Mutational analysis of an antibody Fv designed against KefF

The target is KefF, the ancillary protein of the glutathione-regulated potassium-efflux system in Pseudomonadota.

Target sequence: MHALIVVSHPLPDSLTHSVATAIAQGIAESDPQNSSELADLTQEGFNPTFTAEDMAAFHLTGATPAEVVAEQSRIDKADALVLVFPVYWWSMPGLLKGWIDRVFSNGWAYEETADGNVVKKLGRLRVHLVALGAASQKNLRYSRVYRCV

Starting Fv, with the heavy (HC) and light (LC) chains each numbered sequentially: VH: EVQLQESGPSLVKPSQTLSLTCSVTGDSIFFNKRSWIRKFPGNKLEYMGYIFGRALRNYHPSLKSRISITRDTSKNQYYLQLNSVTTEDTATYYCARYYMQYWGQGTSVTVSS VL: DIVLTQSPATLSVTPGDSVSLSCRASQSIKVDLHWYQQKSHESPRLLIKYGAALASGIPSRFSGSGSGTDFTLSINSVETEDFGMYFCQQDESKPYTFGGGTKLEIK

Backbone model:
Amino acid sequence: MHALIVVSHPLPDSLTHSVATAIAQGIAESDPQNSSELADLTQEGFNPTFTAEDMAAFHLTGATPAEVVAEQSRIDKADALVLVFPVYWWSMPGLLKGWIDRVFSNGWAYEETADGNVVKKLGRLRVHLVALGAASQKNLRYSRVYRCV
Amino acid sequence: EVQLQESGPSLVKPSQTLSLTCSVTGDSIFFNKRSWIRKFPGNKLEYMGYIFGRALRNYHPSLKSRISITRDTSKNQYYLQLNSVTTEDTATYYCARYYMQYWGQGTSVTVSS
Amino acid sequence: DIVLTQSPATLSVTPGDSVSLSCRASQSIKVDLHWYQQKSHESPRLLIKYGAALASGIPSRFSGSGSGTDFTLSINSVETEDFGMYFCQQDESKPYTFGGGTKLEIK
């Protein structure tokens, strides 16, 4: 199985990156046929801004933006999607949220039928969220680790 | 910052084994396909193969009988072995990370008696 | 093997000109085409991924288009730093292959 591990953190040496590395190591140790790919949204310069071009793509009146097609193509090669991120304001970072907003588009992630129903198209993909809180002995009161399947 | 650097001999005799090392800093080699590419005289590029994850490897069919790509994750290095070299293996050898947005500087290898 | 045919082999231009480089695949590779620049004595640099997505840190004067078999790299207002070799590469089908390159040179 192949996992796409998406990290969203402004710094390259973060706990977020260390956790992503540990997950990749665990995946590799569980089965020698497993593999993983890192998608570092900060390092890759992904633009999280949802624009009129994205709206046209979601309404099927315009082409999907090229950078979105690139992300969809890398997800299409994966069996599992792992999102690793620090918690900001009780949620995921804006960069990761914007990636989700733009990438999971109509016609790829789901399809809106003529009668207004929605058909999900990514049932094959297993999604895991690894939400990280920060702590030390003095700061443990703020830390949480979340996992979702 | 991700950096890759090739090291190894610049001259290898025919029939010997070419061995190259890619040293990686700023990135874990567990992630992404870790590739070897070579550039022949005349600017022809060949994708030689990759190592991916723990055990997945893919080799160019023309090289499959004599190529081996391995890794050492404790050193964050991966390696190329090319057996039974001929003068046709004279090239500049690159290591790269998929989508090949990070390349080493390249190392020139001449196969000559 | 998928053959990528790049044309022209050499393109001579004056800085400030706009140019287009062609890459044609022997069979459909969908959008799985990537463009690289290689200057003299340097390593290749990724410019465009998946036909049209600009790689991080690449100037906006570079753009890519196409899908299937016909792909184009465009440079709007060539700068002196842009001269060198340009290669296309596909990863839709193994073995992964490169085009023969286009040399962009000063006129």

All structures and binding effects described here are computed, and none has been measured.

The first step is HC F30I, and its predicted effect is a large improvement. In CDR-H1, Phe30 rests against target Gln25, whereas Ile30 meets Thr21 and Ala24 on the same helix. The compact, branched side chain probably fits this surface more closely than a ring does. The mutation is carried forward.

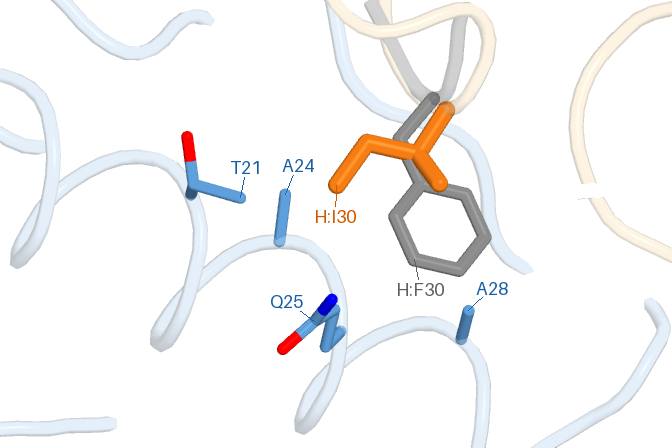
HC F30I beside target Thr21, Ala24 and Gln25, with the old side chain in gray, the new one in orange and target residues in blue. In every panel, a dashed line is a polar contact in that particular model; only those that persist from model to model count as bonds in the text.

With HC F31Y/N32I, predicted binding is far weaker than in the best design so far. Phe31 had covered target Ala20, Thr21, Ala24, Ser36 and Leu38, while Asn32 had hydrogen-bonded to the strand backbone at Ser36 and Leu38. The variant has no reliable bound structure. A hydroxyl on a largely nonpolar patch or the loss of the Asn amide could each be responsible.

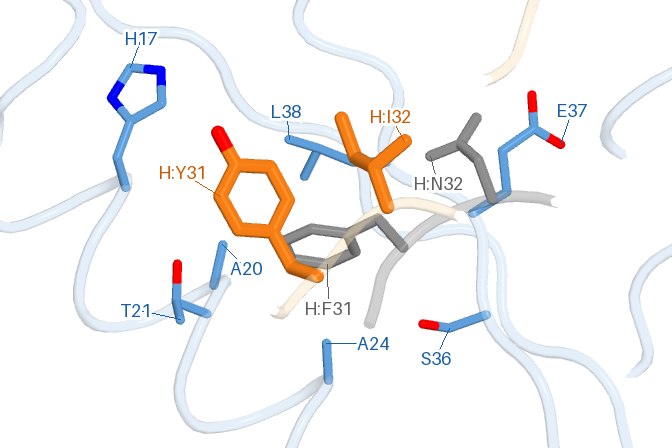
HC F31Y/N32I with target Ala20, Thr21, Ala24 and Ser36 to Leu38.

HC N32E on its own appears to hurt predicted binding severely. Asn32 lies against target Glu37 and bonds to the backbone on either side, but the Glu variant cannot be placed with confidence. Its side chain cannot donate a hydrogen bond and would bring like charges together, which suggests that a neutral amide suits this strand.

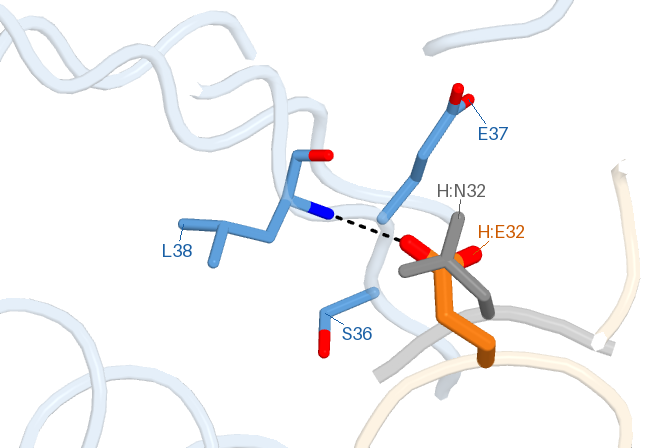
HC N32E with target Ser36, Glu37 and Leu38.

After HC F31W, computed affinity decreases. Trp keeps most of the Phe contacts, exchanging target Ser36 for Glu37, and HC Tyr99 settles against target Arg74. The contacts do not explain the decline, although the indole may be too bulky for the space between helix and strand.

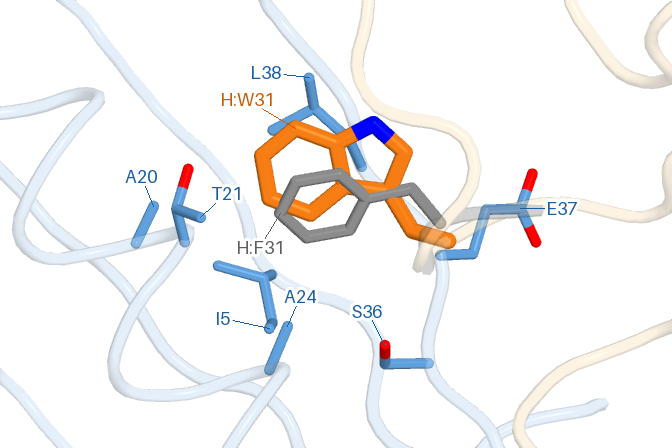
HC F31W with target Ala20, Thr21, Ala24, Glu37 and Leu38.

Following HC L56G/Y102H, the Fv is expected to bind less tightly. Gly56 in CDR-H2 gives up the Leu contact with target Gln33, and His102 in CDR-H3 loses a marginal one with Gln43. HC Arg54 also shifts from target Ala28 to Glu29. Removing the Leu side chain is a plausible cause, but the two mutations are not separated.

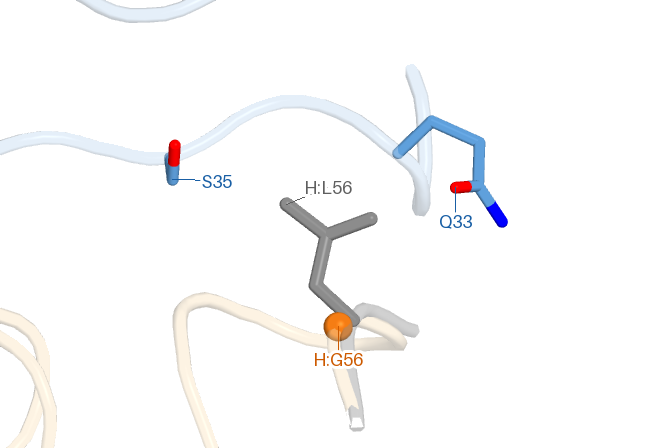
HC L56G with target Gln33 and Ser35.

For HC R54A/A55Y/Y102N with LC A52M, the prediction is much worse. Arg54 had engaged target Ala28 and Pro32, and Ala55 had sat against Pro32 with a main-chain hydrogen bond. The other two positions had only grazed the target. No dependable complex emerges. Tyr55 may crowd the close approach to Pro32, though any of the four could contribute.

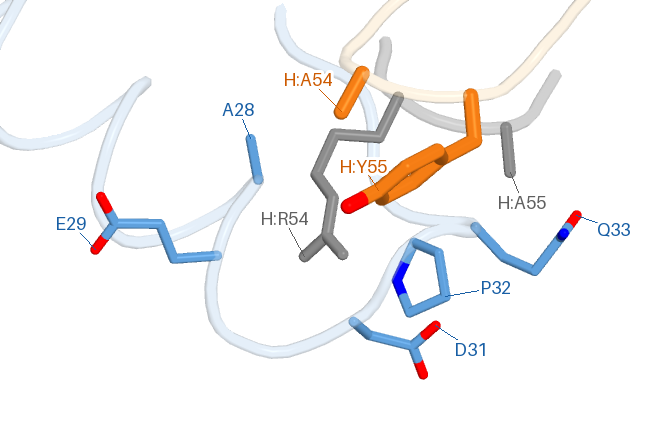
HC R54A/A55Y with target Ala28, Glu29, Pro32 and Gln33.

HC F52Y/R97L/Y99W with LC S56K is modelled as far weaker than the best design so far. Phe52 in CDR-H2 had leaned on target His2, Ser35 and Ser36, while the other three residues made glancing contacts. The binding mode becomes uncertain, and the loss cannot be assigned to one mutation.

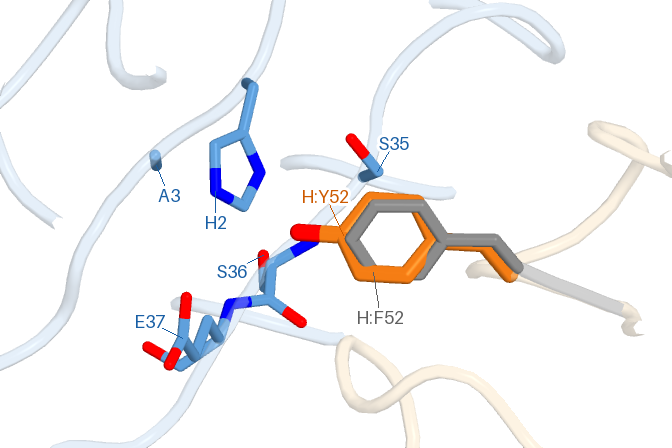
HC F52Y, laid onto the earlier design's pose, with target His2, Ser35 and Ser36.

The HC F52W/R54N pair seems to harm predicted binding. Trp52 retains target His2 and Ser35 and forms a hydrogen bond to the Ser36 backbone. Asn54 preserves the bond to the Ala28 backbone but lacks the nonpolar contact of Arg with Ala28 and Pro32. The added hydrogen bond apparently does not offset the cost of the pair.

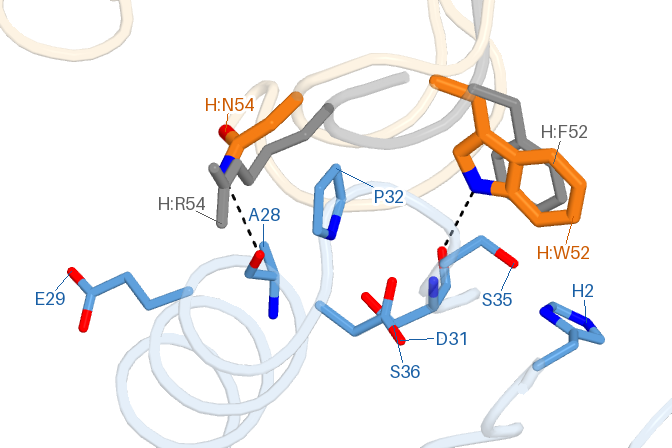
HC F52W/R54N with target His2, Ala28, Pro32, Ser35 and Ser36.

With HC F52T/R97H, predicted affinity falls sharply, and no trustworthy pose remains. Thr is short and polar, and may be unable to cover the His2, Ser35 and Ser36 surface as Phe did. Arg97 in CDR-H3 had only brushed target Gln43, but a contribution from His97 cannot be excluded.

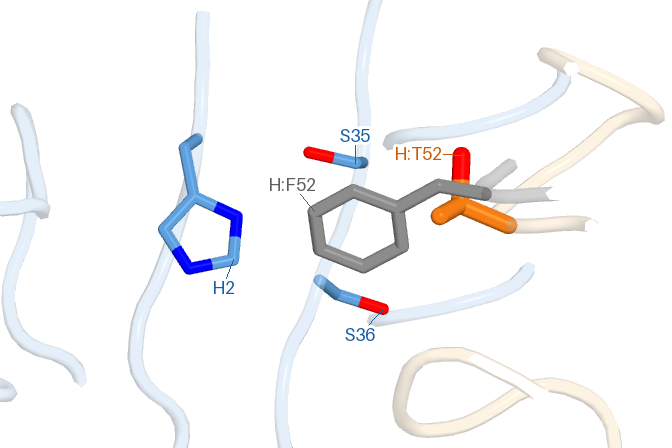
HC F52T with target His2, Ser35 and Ser36.

Following HC R97N, the Fv is expected to bind about as tightly as the best design so far. The faint contact with target Gln43 disappears at no evident cost. This tolerance points tentatively to position 52 as the source of the preceding loss. Arg97 is retained.

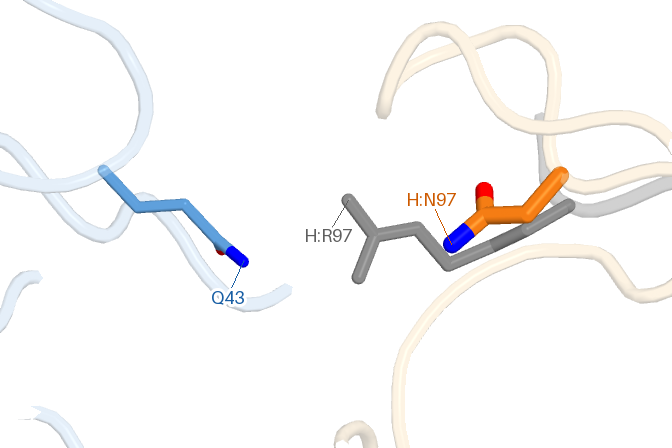
HC R97N with target Gln43.

The computed outcome of HC N32S/R54Y/L56K with LC D91E is worse. Ser32 keeps the main-chain bond to target Ser36 but loses Glu37 and Leu38. Tyr54 lies over Ala28, Glu29 and Pro32 without the Arg hydrogen bond, and LC Glu91 no longer makes the salt bridge to Lys77. Lys56 gains a bond to Ser35, and CDR-H3 picks up Glu44, Glu71 and Arg74. The lost polar interactions presumably outweigh these gains.

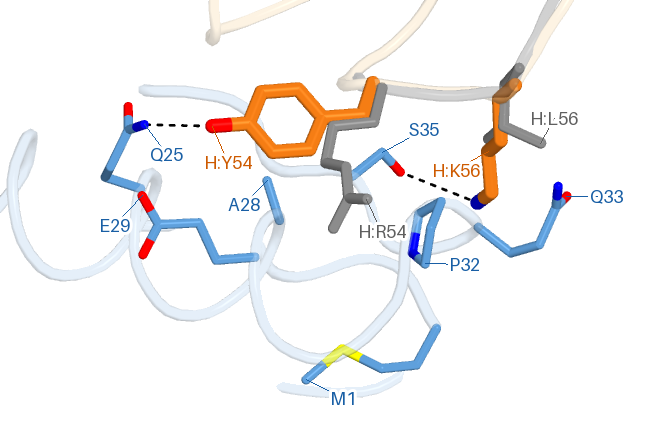
HC R54Y/L56K with target Ala28, Glu29, Pro32, Gln33 and Ser35.

HC I30F with LC Y50Q gives far weaker predicted binding, with no well-defined complex. The first mutation undoes the earlier gain at target Thr21 and Ala24. The second removes a CDR-L2 ring that lay on Ala70 and Ser73 and hydrogen-bonded to Lys77. Because the starting design docks with Phe30, the loss of Tyr50 probably adds to the damage.

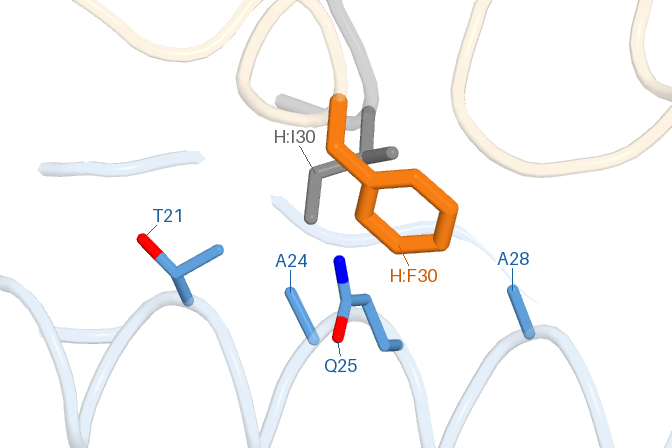
HC I30F with target Thr21, Ala24 and Gln25.

Taken alone, HC L56K seems to help predicted binding. Leu merely touches target Gln33, whereas Lys reaches along Ser35 and hydrogen-bonds to both Ser35 and the Gln33 backbone. A long side chain ending in a donor appears well matched to this polar junction of loop and strand, a benefit likely masked in the earlier combination. The mutation is carried forward.

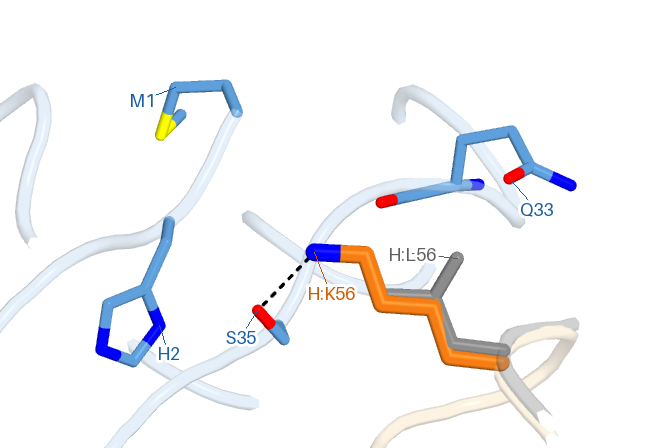
HC L56K with target Gln33 and Ser35.

After LC V31D, modelled affinity declines. Val31 in CDR-L1 skims target Val69 and Ser73, while Asp makes no lasting contact. Elsewhere, HC Ile30 loses Thr21 and HC Lys56 gains contact with Gln33. These small changes explain little, though a carboxylate may be unwelcome beside the nonpolar Val69.

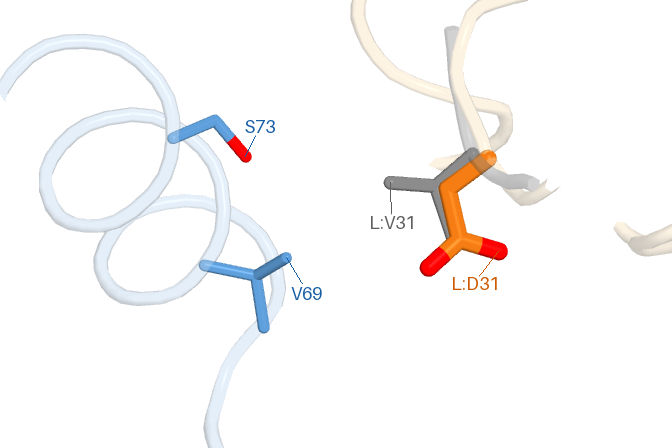
LC V31D with target Val69 and Ser73.

Following HC F31I/F52L/R54G with LC S56Y, the Fv is predicted to bind more tightly. Ile31 keeps target Thr21, Ala24 and Leu38 and trades Ala20 for Glu37, while Leu52 holds Ser35 and releases His2. Gly54 replaces the Arg contacts at Ala28 and Pro32 with a main-chain hydrogen bond to Asn34. LC Tyr56 lies on Glu44 and Gly45, an area that Ser scarcely reached. Smaller HC side chains may let the loops approach the strand more closely, but no mutation can be credited individually. All four are kept.

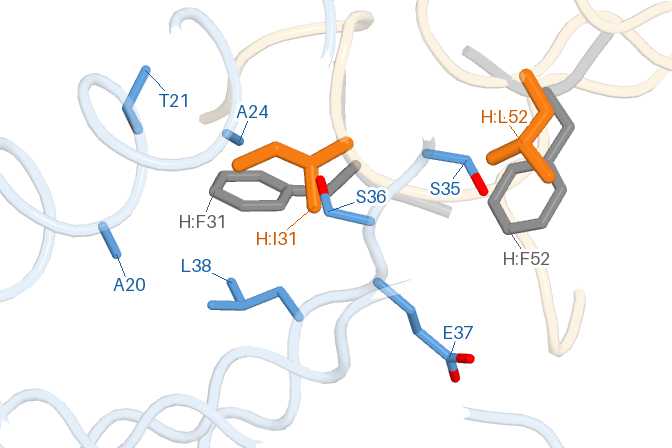
HC F31I/F52L with target Thr21, Ala24 and Ser35 to Leu38.

For HC Y99P with LC A55V, the predicted result is better. Pro99 gives up the Tyr contact with target Arg74 and only grazes Glu37, while LC position 55 has no stable target contact before or after. The contacts do not account for the gain, which might reflect a stiffer CDR-H3 or improved packing within the Fv. Both mutations are kept.

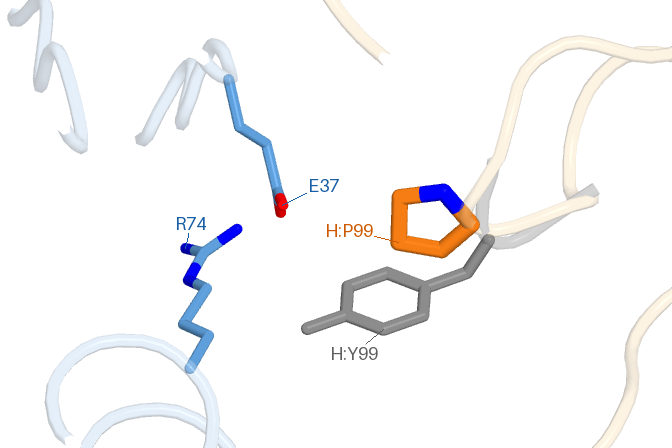
HC Y99P with target Glu37 and Arg74.

With LC D32S, predicted binding is roughly equivalent to that of the best design so far. Asp32 in CDR-L1 forms a salt bridge with target Lys77, and Ser has no steady contact. The bridge may be dispensable because LC Asp91 also pairs with Lys77. The mutation is not adopted.

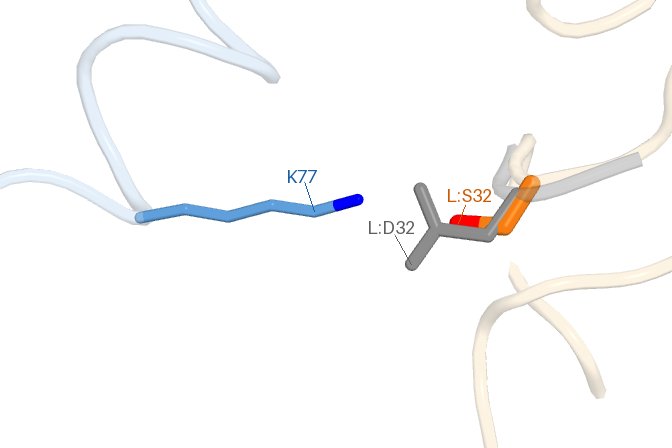
LC D32S with target Lys77.

The best design overall carries HC F30I/F31I/F52L/R54G/L56K/Y99P and LC A55V/S56Y. Its interface is modelled with confidence, and it is predicted to bind far better than the starting Fv.

Final sequence: VH: EVQLQESGPSLVKPSQTLSLTCSVTGDSIIINKRSWIRKFPGNKLEYMGYILGGAKRNYHPSLKSRISITRDTSKNQYYLQLNSVTTEDTATYYCARYPMQYWGQGTSVTVSS VL: DIVLTQSPATLSVTPGDSVSLSCRASQSIKVDLHWYQQKSHESPRLLIKYGAALVYGIPSRFSGSGSGTDFTLSINSVETEDFGMYFCQQDESKPYTFGGGTKLEIK

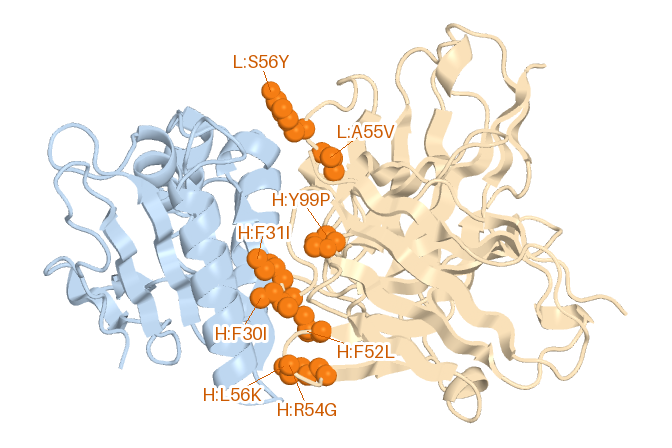
The final complex, with the target in pale blue, the binder in pale orange and side chains that differ from the start as orange spheres.

The predictions favor a binder whose HC follows the target from Pro32 to Leu38 and covers the adjacent helix at Thr21 to Gln25. Compact aliphatic side chains suit the helix, most clearly Ile at HC 30. The loop and strand call for hydrogen bonds, supplied by Asn at HC 32, Lys at HC 56 and the main chain of Gly54 and Ala55. Ile31, Leu52 and Gly54 are supported only as part of a group. On the LC, the favored arrangement has Tyr50 over target Ala70 and Ser73, Tyr56 over Glu44 and Gly45, and an acidic partner for Lys77, of which one may suffice.

The predictions disfavor Phe at HC 30, Trp at HC 31, and acidic residues at HC 32 or LC 31. Replacing HC Ala55 or LC Tyr50, or placing Tyr, Trp or Thr at HC 52, also warrants caution, although those mutations appear only in combinations.